# Minibinder edits against a rhodanese domain-containing protein

The target is a rhodanese domain-containing protein from leotiomyceta.

Target sequence: MPDQTTTSPSGFTSSPPPAKPANDHLLSALHPSAICRVVPHSWIDLISSTMEPEQPWHAAFPAPKTTEPASLTREQVLEKLRAGGIGREFILVDVRRNDYEGGTVRGSINLPAQSLFPTIPTLYQLFKGAGVRYIIWYCGSSRGRGTRAAGWFNDYIQEQGDEDMKSVILTGGIKGWANAGKDFVELMDGYVPEYWAQFRS

Starting binder sequence: NRQLFIAMLKLVRRYLEIRNGKSPDEIEEELIDLLDDEEQRHGFTPEERRQAYRVIRILKNTGSVEPAFEYIFRLFNR

A model of the two together, with the target as the first chain:
Amino acid sequence: MPDQTTTSPSGFTSSPPPAKPANDHLLSALHPSAICRVVPHSWIDLISSTMEPEQPWHAAFPAPKTTEPASLTREQVLEKLRAGGIGREFILVDVRRNDYEGGTVRGSINLPAQSLFPTIPTLYQLFKGAGVRYIIWYCGSSRGRGTRAAGWFNDYIQEQGDEDMKSVILTGGIKGWANAGKDFVELMDGYVPEYWAQFRS
Amino acid sequence: NRQLFIAMLKLVRRYLEIRNGKSPDEIEEELIDLLDDEEQRHGFTPEERRQAYRVIRILKNTGSVEPAFEYIFRLFNR
């Protein structure tokens, strides 16, 4: 289920025409002079076509049954990294795809969320065979893709009757990690400071 | 790029749909996820992604669609 858009909020609240939801055409809701002044008329049909509903990438897959997976703070994950054991006791999985930039938490594997679901049975077998106890998922904030990945994997763990393995999110994701100070930044692979500067405002 | 233009308009539409029910940080995260979906569909270059991300930044920083539309129009009517 965890599409964050369960209902559309009301759109442009000061617009004179709308008495109805924001799923009206943008042009009708924003007919104020700003649209008329800045948008060429030849683009009106193109703009109107962008107002039609679209399905999110995850609509191709079942919603996870686990909607609120367990989590670890960045401080807890830092302690795990300092103690060692990545690849044996725990795995860090960065599920970013097109925004996989600016660096990742040290030792992470990158498995984009959009192609993850069909691979979960194989990943489970690999992680189980390696003795992994924690799979720690994250994306930019861990409030979307990371939560979905952790939930999918937890569902599979439960289906296997496995009581040892934990599927959890890294709270705050890579954005939180990259902005948490020196101790966290020094445990990143490929850190690019100027990339993360855009998020500090 | 026509698909980049459409993606930017989808960001503005989504902003309007969710702005009254979410914090600015939550809004930004939903818009980033939408942009990732558009990049999956259309294969934007790094520069094109940065341009679309700037729309998200304008929406977050100003709270208004007019500056976002002005940026988009200037970008595509040069």

All structures and binding effects described here, however plausible, are predicted rather than measured.

## Step 1: F73→D

The edit F73→D, in binder helix 4, is expected to help a great deal. The phenylalanine lies against target loop residues V38, V39 and P40, whereas the aspartate only grazes target W43. The binder settles differently, bringing its I6, D25 and D33 against target M51, R143 and R145, respectively, while its R13 loses a hydrogen bond to the backbone of target T50.

Since the aspartate contributes so little directly, the benefit may come from removing a ring that holds the binder in a less favorable position. This variant becomes the running best.

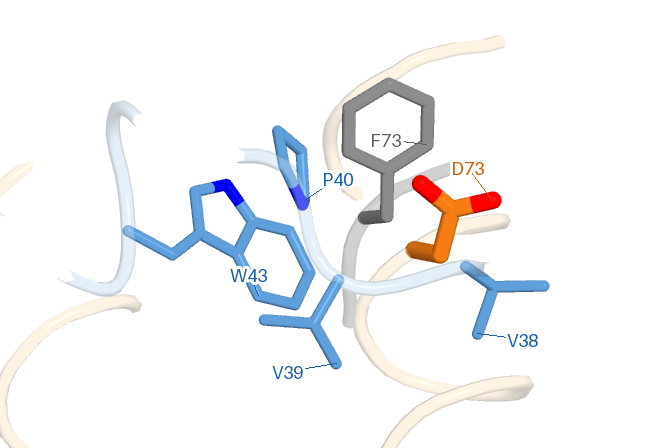
F73→D near target V38, V39, P40 and W43, with the old side chain in gray, the new one in orange and target residues in blue. Each close-up shows one of several predicted models, with close polar atoms joined by dashes; the description keeps to bonds found in a majority of the models.

## Step 2: L9→A

In helix 1, L9→A is expected to hurt badly. The leucine rests on target I47, while the alanine meets target L46 in a rearranged complex, and binder I6 comes away from target M51. A methyl group probably cannot fill the space that leucine occupies along this hydrophobic target helix. The running best keeps L9.

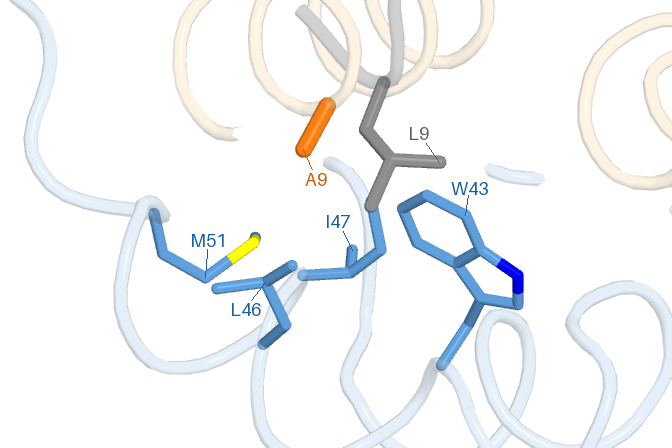
L9→A beside target W43, L46, I47 and M51.

## Step 3: P46→R

P46→R, in helix 3, is expected to help. The proline has no lasting contact with the target, but the arginine reaches target E101 and forms a salt bridge. Pairing a long, positive side chain with this acidic loop residue plausibly explains the gain, even though binder E26 fits less closely against target R143 as the binder moves. The edit joins F73→D in the running best.

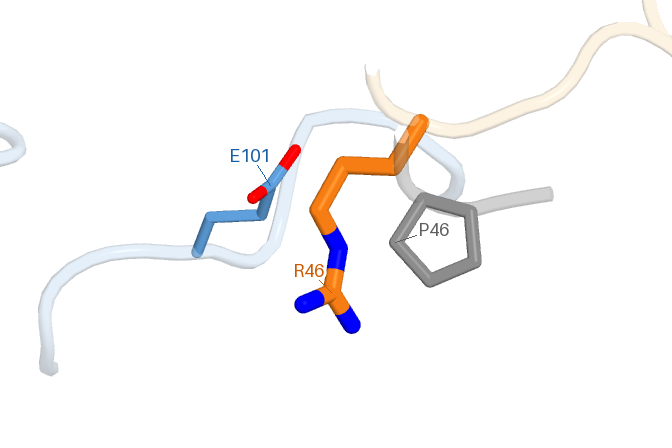
P46→R shown with target E101.

## Step 4: D36→R/D37→E

Together, the helix 2 edits D36→R/D37→E are expected to hurt severely. Binder D36 forms a salt bridge with target R97 and hydrogen bonds with target N98, while binder D37 bonds to the backbone of target W57. Afterward, the arginine still touches target N98 but pairs with target E101, and the glutamate only brushes target R97 and N98.

The new salt bridge apparently cannot replace the close polar network made by the short aspartates, though the cost cannot be divided between the edits. Neither is kept.

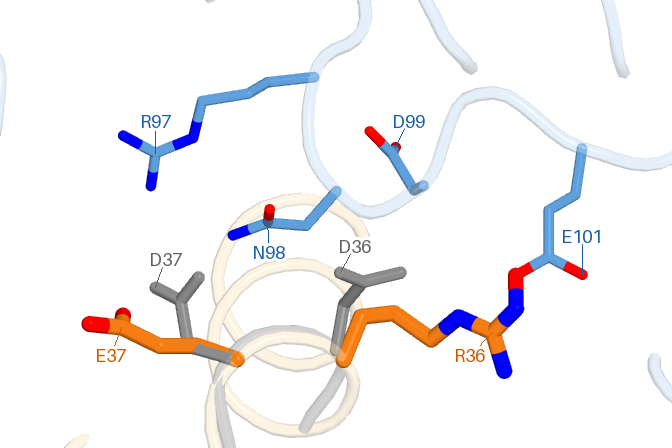
D36→R/D37→E near target R97, N98, D99 and E101, with the old binder laid onto the new pose.

## Step 5: F5→Y

Adding a hydroxyl to helix 1 through F5→Y is expected to hurt greatly. In the running best, the phenylalanine sits among target L30, P32 and I35. The tyrosine lies against target L46 instead, and the repositioned binder loses the hydrogen bond from its E29 to the backbone of target G140. A polar hydroxyl may be hard to accommodate among those nonpolar residues, forcing a different fit. Binder F5 stays.

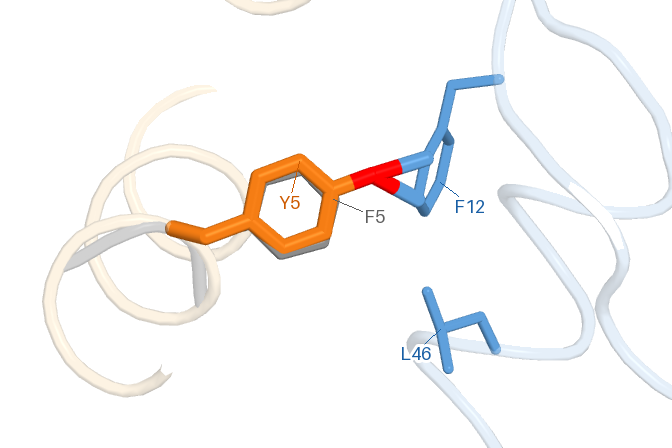
F5→Y with target F12 and L46, the old binder superimposed on the new pose.

## Step 6: E66→A

E66→A, in helix 4, is expected to make little difference. The glutamate only skims target H41, and the alanine has no consistent partner, so there seems to be little to lose. Binder V12 and R13 also leave target I44 without evident cost, suggesting that those contacts are dispensable. The running best is unchanged.

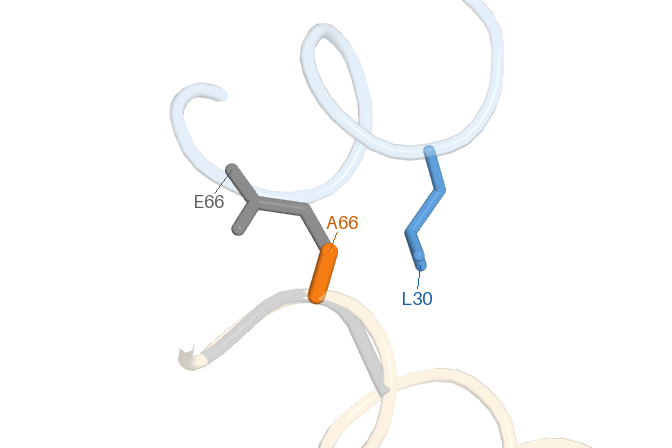
E66→A with target L30, the old binder overlaid on the new pose.

## Step 7: I32→E/R57→K

The pair I32→E/R57→K, in helices 2 and 3, is expected to hurt. Binder position 32 trades faint contact with target D99 and R145 for a salt bridge with target K175. At binder position 57, arginine hydrogen bonds to the backbone of target Q198 and leans on target F199, whereas lysine makes only glancing contact with target F199 and S201.

Lysine keeps the charge but lacks arginine's reach and broad hydrogen-bonding head, which may matter here. The salt bridge from binder E26 to target R143 also disappears. Either edit could be responsible, and both are dropped.

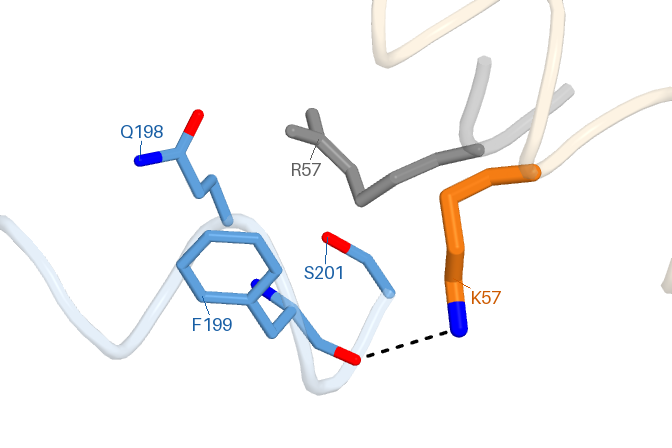
R57→K beside target Q198, F199 and S201.

## Step 8: I72→M

In helix 4, I72→M is expected to hurt. The isoleucine makes no regular contact with the target, while the methionine reaches target W43. As the binder adjusts, its I6 and R13 gain contacts with target L27 and I47, and its F5 leaves target L30. These contacts do not clearly explain the decline, and they show that touching more of the target need not improve a design. The running best retains I72.

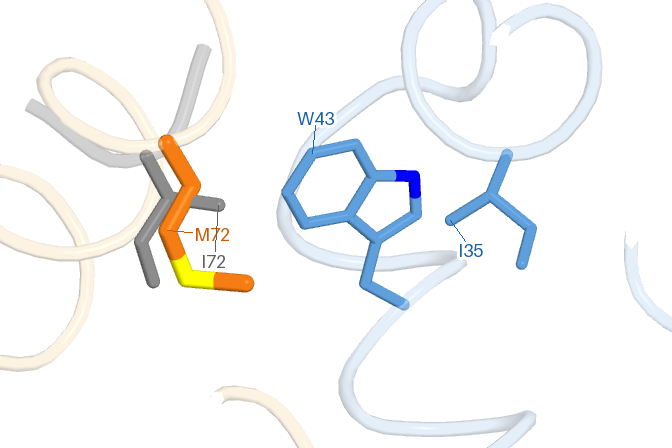
I72→M near target I35 and W43.

## Step 9: D33→E/R50→H

Combining D33→E/R50→H, in helices 2 and 3, is expected to help. Like the aspartate it replaces, binder E33 hydrogen bonds to target W57 and lies against target R145, but it bonds to that arginine's backbone in place of forming a salt bridge. Binder H50 exchanges a salt bridge with target E101 for a hydrogen bond and sits against both E101 and target Y195.

Elsewhere, binder D25 gains a salt bridge with target K175. The longer acid and the compact ring may allow a better overall fit, but neither can be credited alone. Both are carried into the running best.

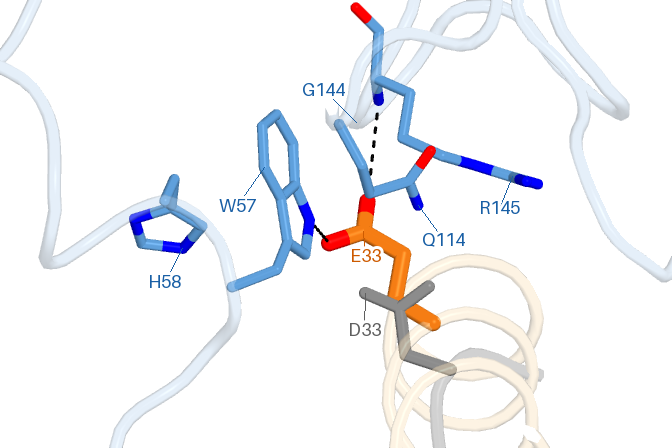
D33→E among target W57, H58, Q114, G144 and R145.

## Step 10: E70→W

E70→W, in helix 4, is expected neither to help nor to hurt. Neither side chain engages the target in a sustained way, and small gains and losses elsewhere seem to cancel. A large aromatic ring presumably offers little without a surface to cover. The edit is not carried forward.

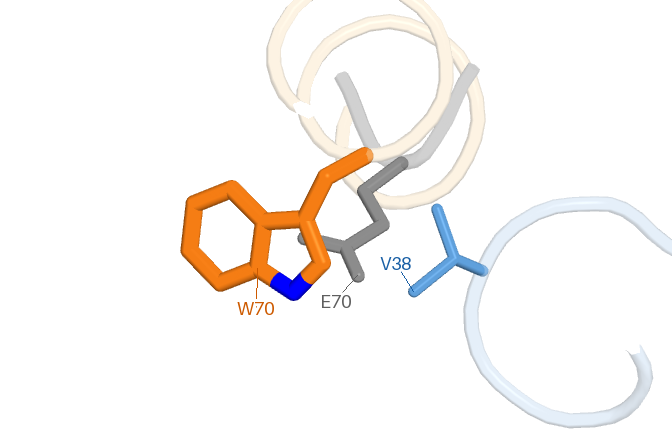
E70→W shown with target V38.

## Step 11: E29→R

Reversing a charge in helix 2 with E29→R is expected to hurt heavily. In the running best, the glutamate forms a salt bridge with target R145. The variant cannot be placed reliably on the target, so its contacts are unknown. A likely cause is that a positive side chain near target R143 and R145 turns attraction into repulsion. Binder E29 remains.

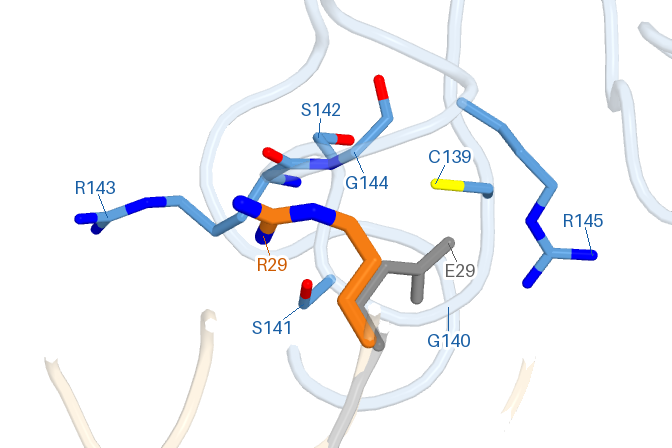
E29→R beside target residues C139 through R145, with the variant laid onto the earlier design's pose.

## Step 12: E29→K

At the same position, E29→K is also expected to hurt a great deal. Lysine cannot reproduce the glutamate's salt bridge with target R145, and again no dependable arrangement of the complex emerges. That the slimmer lysine fares like arginine points to charge, whether the loss of the acid or the arrival of a base, more than to shape. The running best stays as it is.

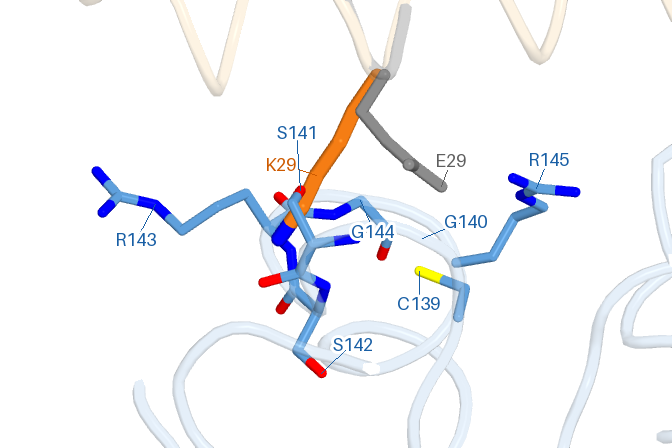
E29→K near target residues C139 through R145, with the variant superimposed on the earlier design's pose.

## Step 13: R49→P/E66→D

R49→P/E66→D, in helices 3 and 4, is expected to hurt sharply. Binder R49 bonds to the backbone of target N98 and forms a salt bridge with target E101, and binder E66 by now touches target V39. Neither replacement holds a contact, and binder R46 and H50 also lose their bonds to target E101.

Proline removes the positive charge and can distort a helix. It is the likelier cause, given that position 66 tolerates alanine in step 6, although this pair does not isolate it. Both edits are discarded.

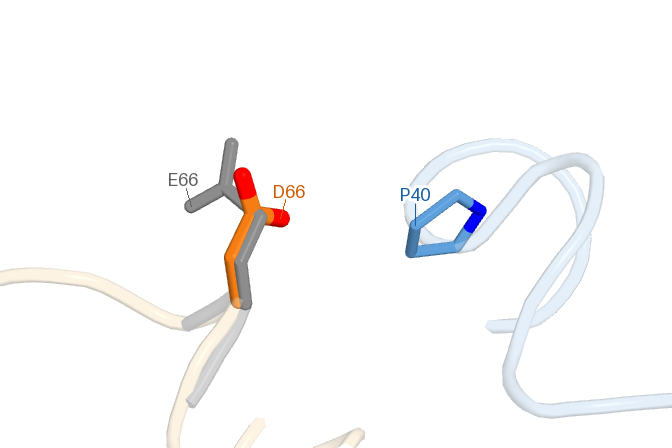
E66→D near target P40, with the old binder laid onto the new pose.

## Step 14: R41→Q/H50→R

Made in helices 2 and 3, R41→Q/H50→R is expected to hurt. Binder R41 rests against target E54, which the glutamine hardly reaches. Returning arginine to binder position 50 gives up the histidine's contacts with target E101 and Y195 without restoring the earlier salt bridge, and binder Y53 loses its hydrogen bond to target E101. A looser fit at either site could account for the result, and the running best takes neither edit.

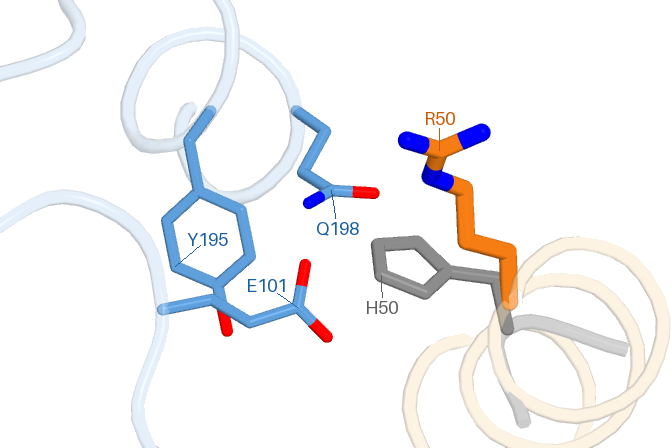
H50→R with target E101, Y195 and Q198.

## Step 15: H50→M

On its own, H50→M is expected to leave binding about the same. The methionine makes only light contact with target E101, Y195 and Q198, and the histidine's hydrogen bond to E101 is gone. Binder R46 lies closer against target E101, which may compensate. The histidine's bond therefore seems inessential, a reason for caution in attributing steps 9 and 14 to this position. The running best keeps H50.

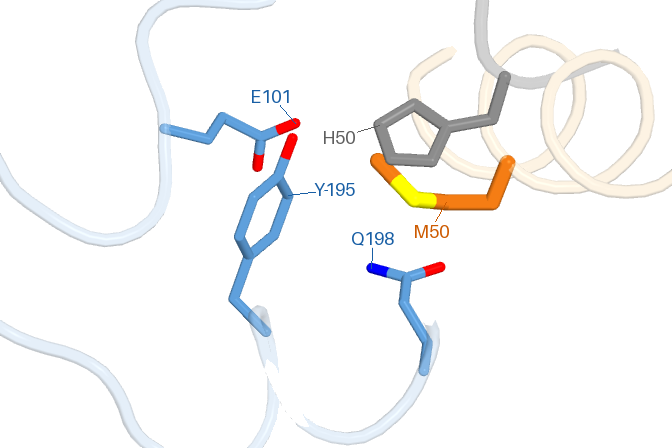
H50→M beside target E101, Y195 and Q198.

## Step 16: E29→M/R46→Y

The edits E29→M/R46→Y, in helices 2 and 3, are expected to hurt severely. They remove the charges behind the salt bridges from binder E29 to target R145 and from binder R46 to target E101, and the variant's position on the target becomes too uncertain to describe. The result fits a need for an acid at position 29, but the lost arginine may contribute as well. Neither edit is retained.

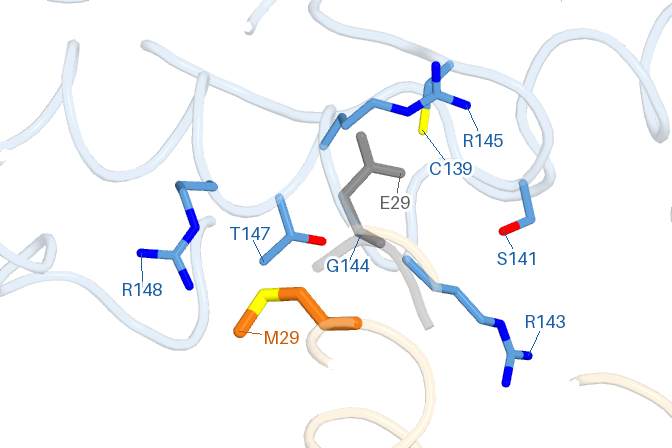
E29→M among target residues including S141, R143, R145 and R148.

## Step 17: Q40→E

Turning an amide into an acid with Q40→E, in helix 2, is expected to hurt. The glutamine lies along target R97 and hydrogen bonds to target N98. Despite its complementary charge, the glutamate scarcely meets target R97, and binder D36 loses its own salt bridge to that residue. Glutamate cannot donate a side-chain hydrogen bond as glutamine can, and it may overload an already acidic stretch of the binder. Binder Q40 is kept.

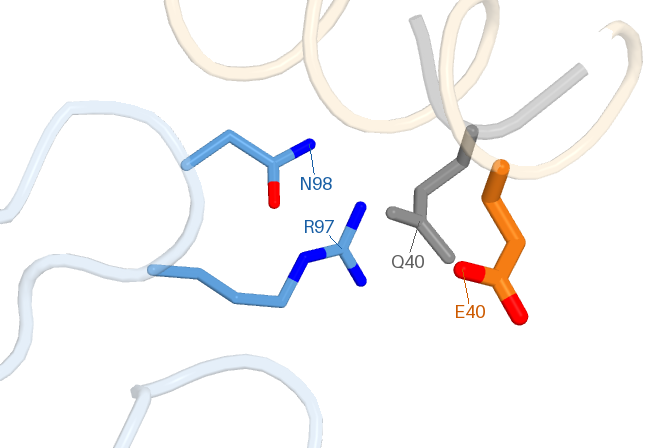
Q40→E next to target R97 and N98.

## Step 18: K10→V/D36→L

In helices 1 and 2, K10→V/D36→L is expected to hurt greatly. Binder K10 lies against target M51 and forms a salt bridge with target E54, while valine just grazes target T50. Leucine at binder position 36 touches target N98 and D99 but lacks the aspartate's salt bridge to target R97 and its hydrogen bonds to target N98 and Q114.

Nonpolar side chains seem poor substitutes at these charged sites. As in step 4, the effect of replacing binder D36 is not isolated, and both edits are set aside.

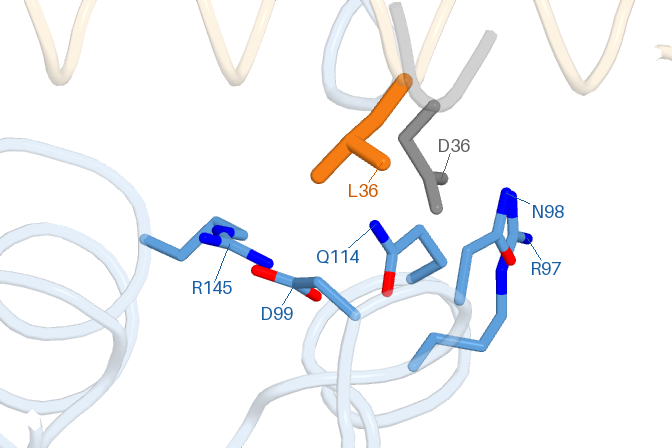
D36→L among target R97, N98, D99, Q114 and R145.

## The overall best design

The best of the series is the variant from step 9, carrying D33→E/P46→R/R50→H/F73→D. It is predicted to bind far better than the starting design, and its interface is modelled with confidence.

Final binder sequence: NRQLFIAMLKLVRRYLEIRNGKSPDEIEEELIELLDDEEQRHGFTREERHQAYRVIRILKNTGSVEPAFEYIDRLFNR

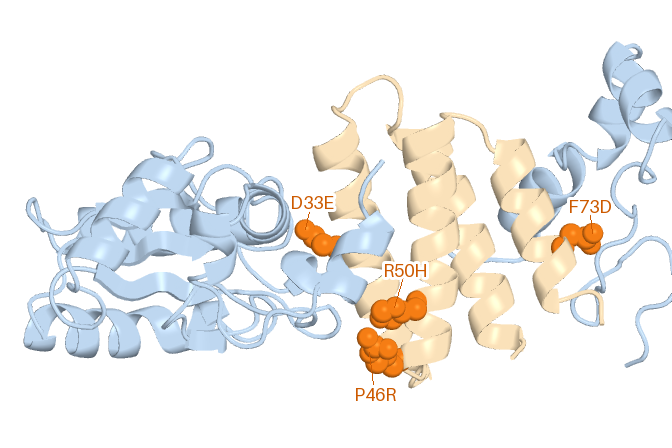
The whole final complex, with the target in pale blue, the binder in pale orange and the side chains that differ from the start as orange spheres.

## What this target wants from a binder

The predictions favor an acidic helix 2 facing target R97, R143, R145 and K175. The clearest preference is for glutamate at binder position 29, alongside the salt bridges made by binder D25, E26 and E28. Farther along, binder E33, D36, D37 and the neutral Q40 form a polar network with target W57, R97, N98 and Q114, though the evidence for those acids comes from paired edits.

On helix 3, the favored charge is positive, with binder R46 and probably R49 serving target E101, while position 50 accepts histidine or methionine. On helix 1, the predictions prefer leucine at position 9, against target W43, I47 and M51, and phenylalanine over tyrosine at position 5, although that ring has no steady partner in the final complex. On helix 4, they strongly favor aspartate over phenylalanine at position 73, while alanine at 66 and tryptophan at 70 change little.

They argue against a positive charge at binder position 29, alanine at 9, an acid at 40 and methionine at 72, and, less directly, against proline at 49 or replacing aspartate 36. Overall, they favor preserving matched charges and hydrogen bonds over adding hydrophobic bulk.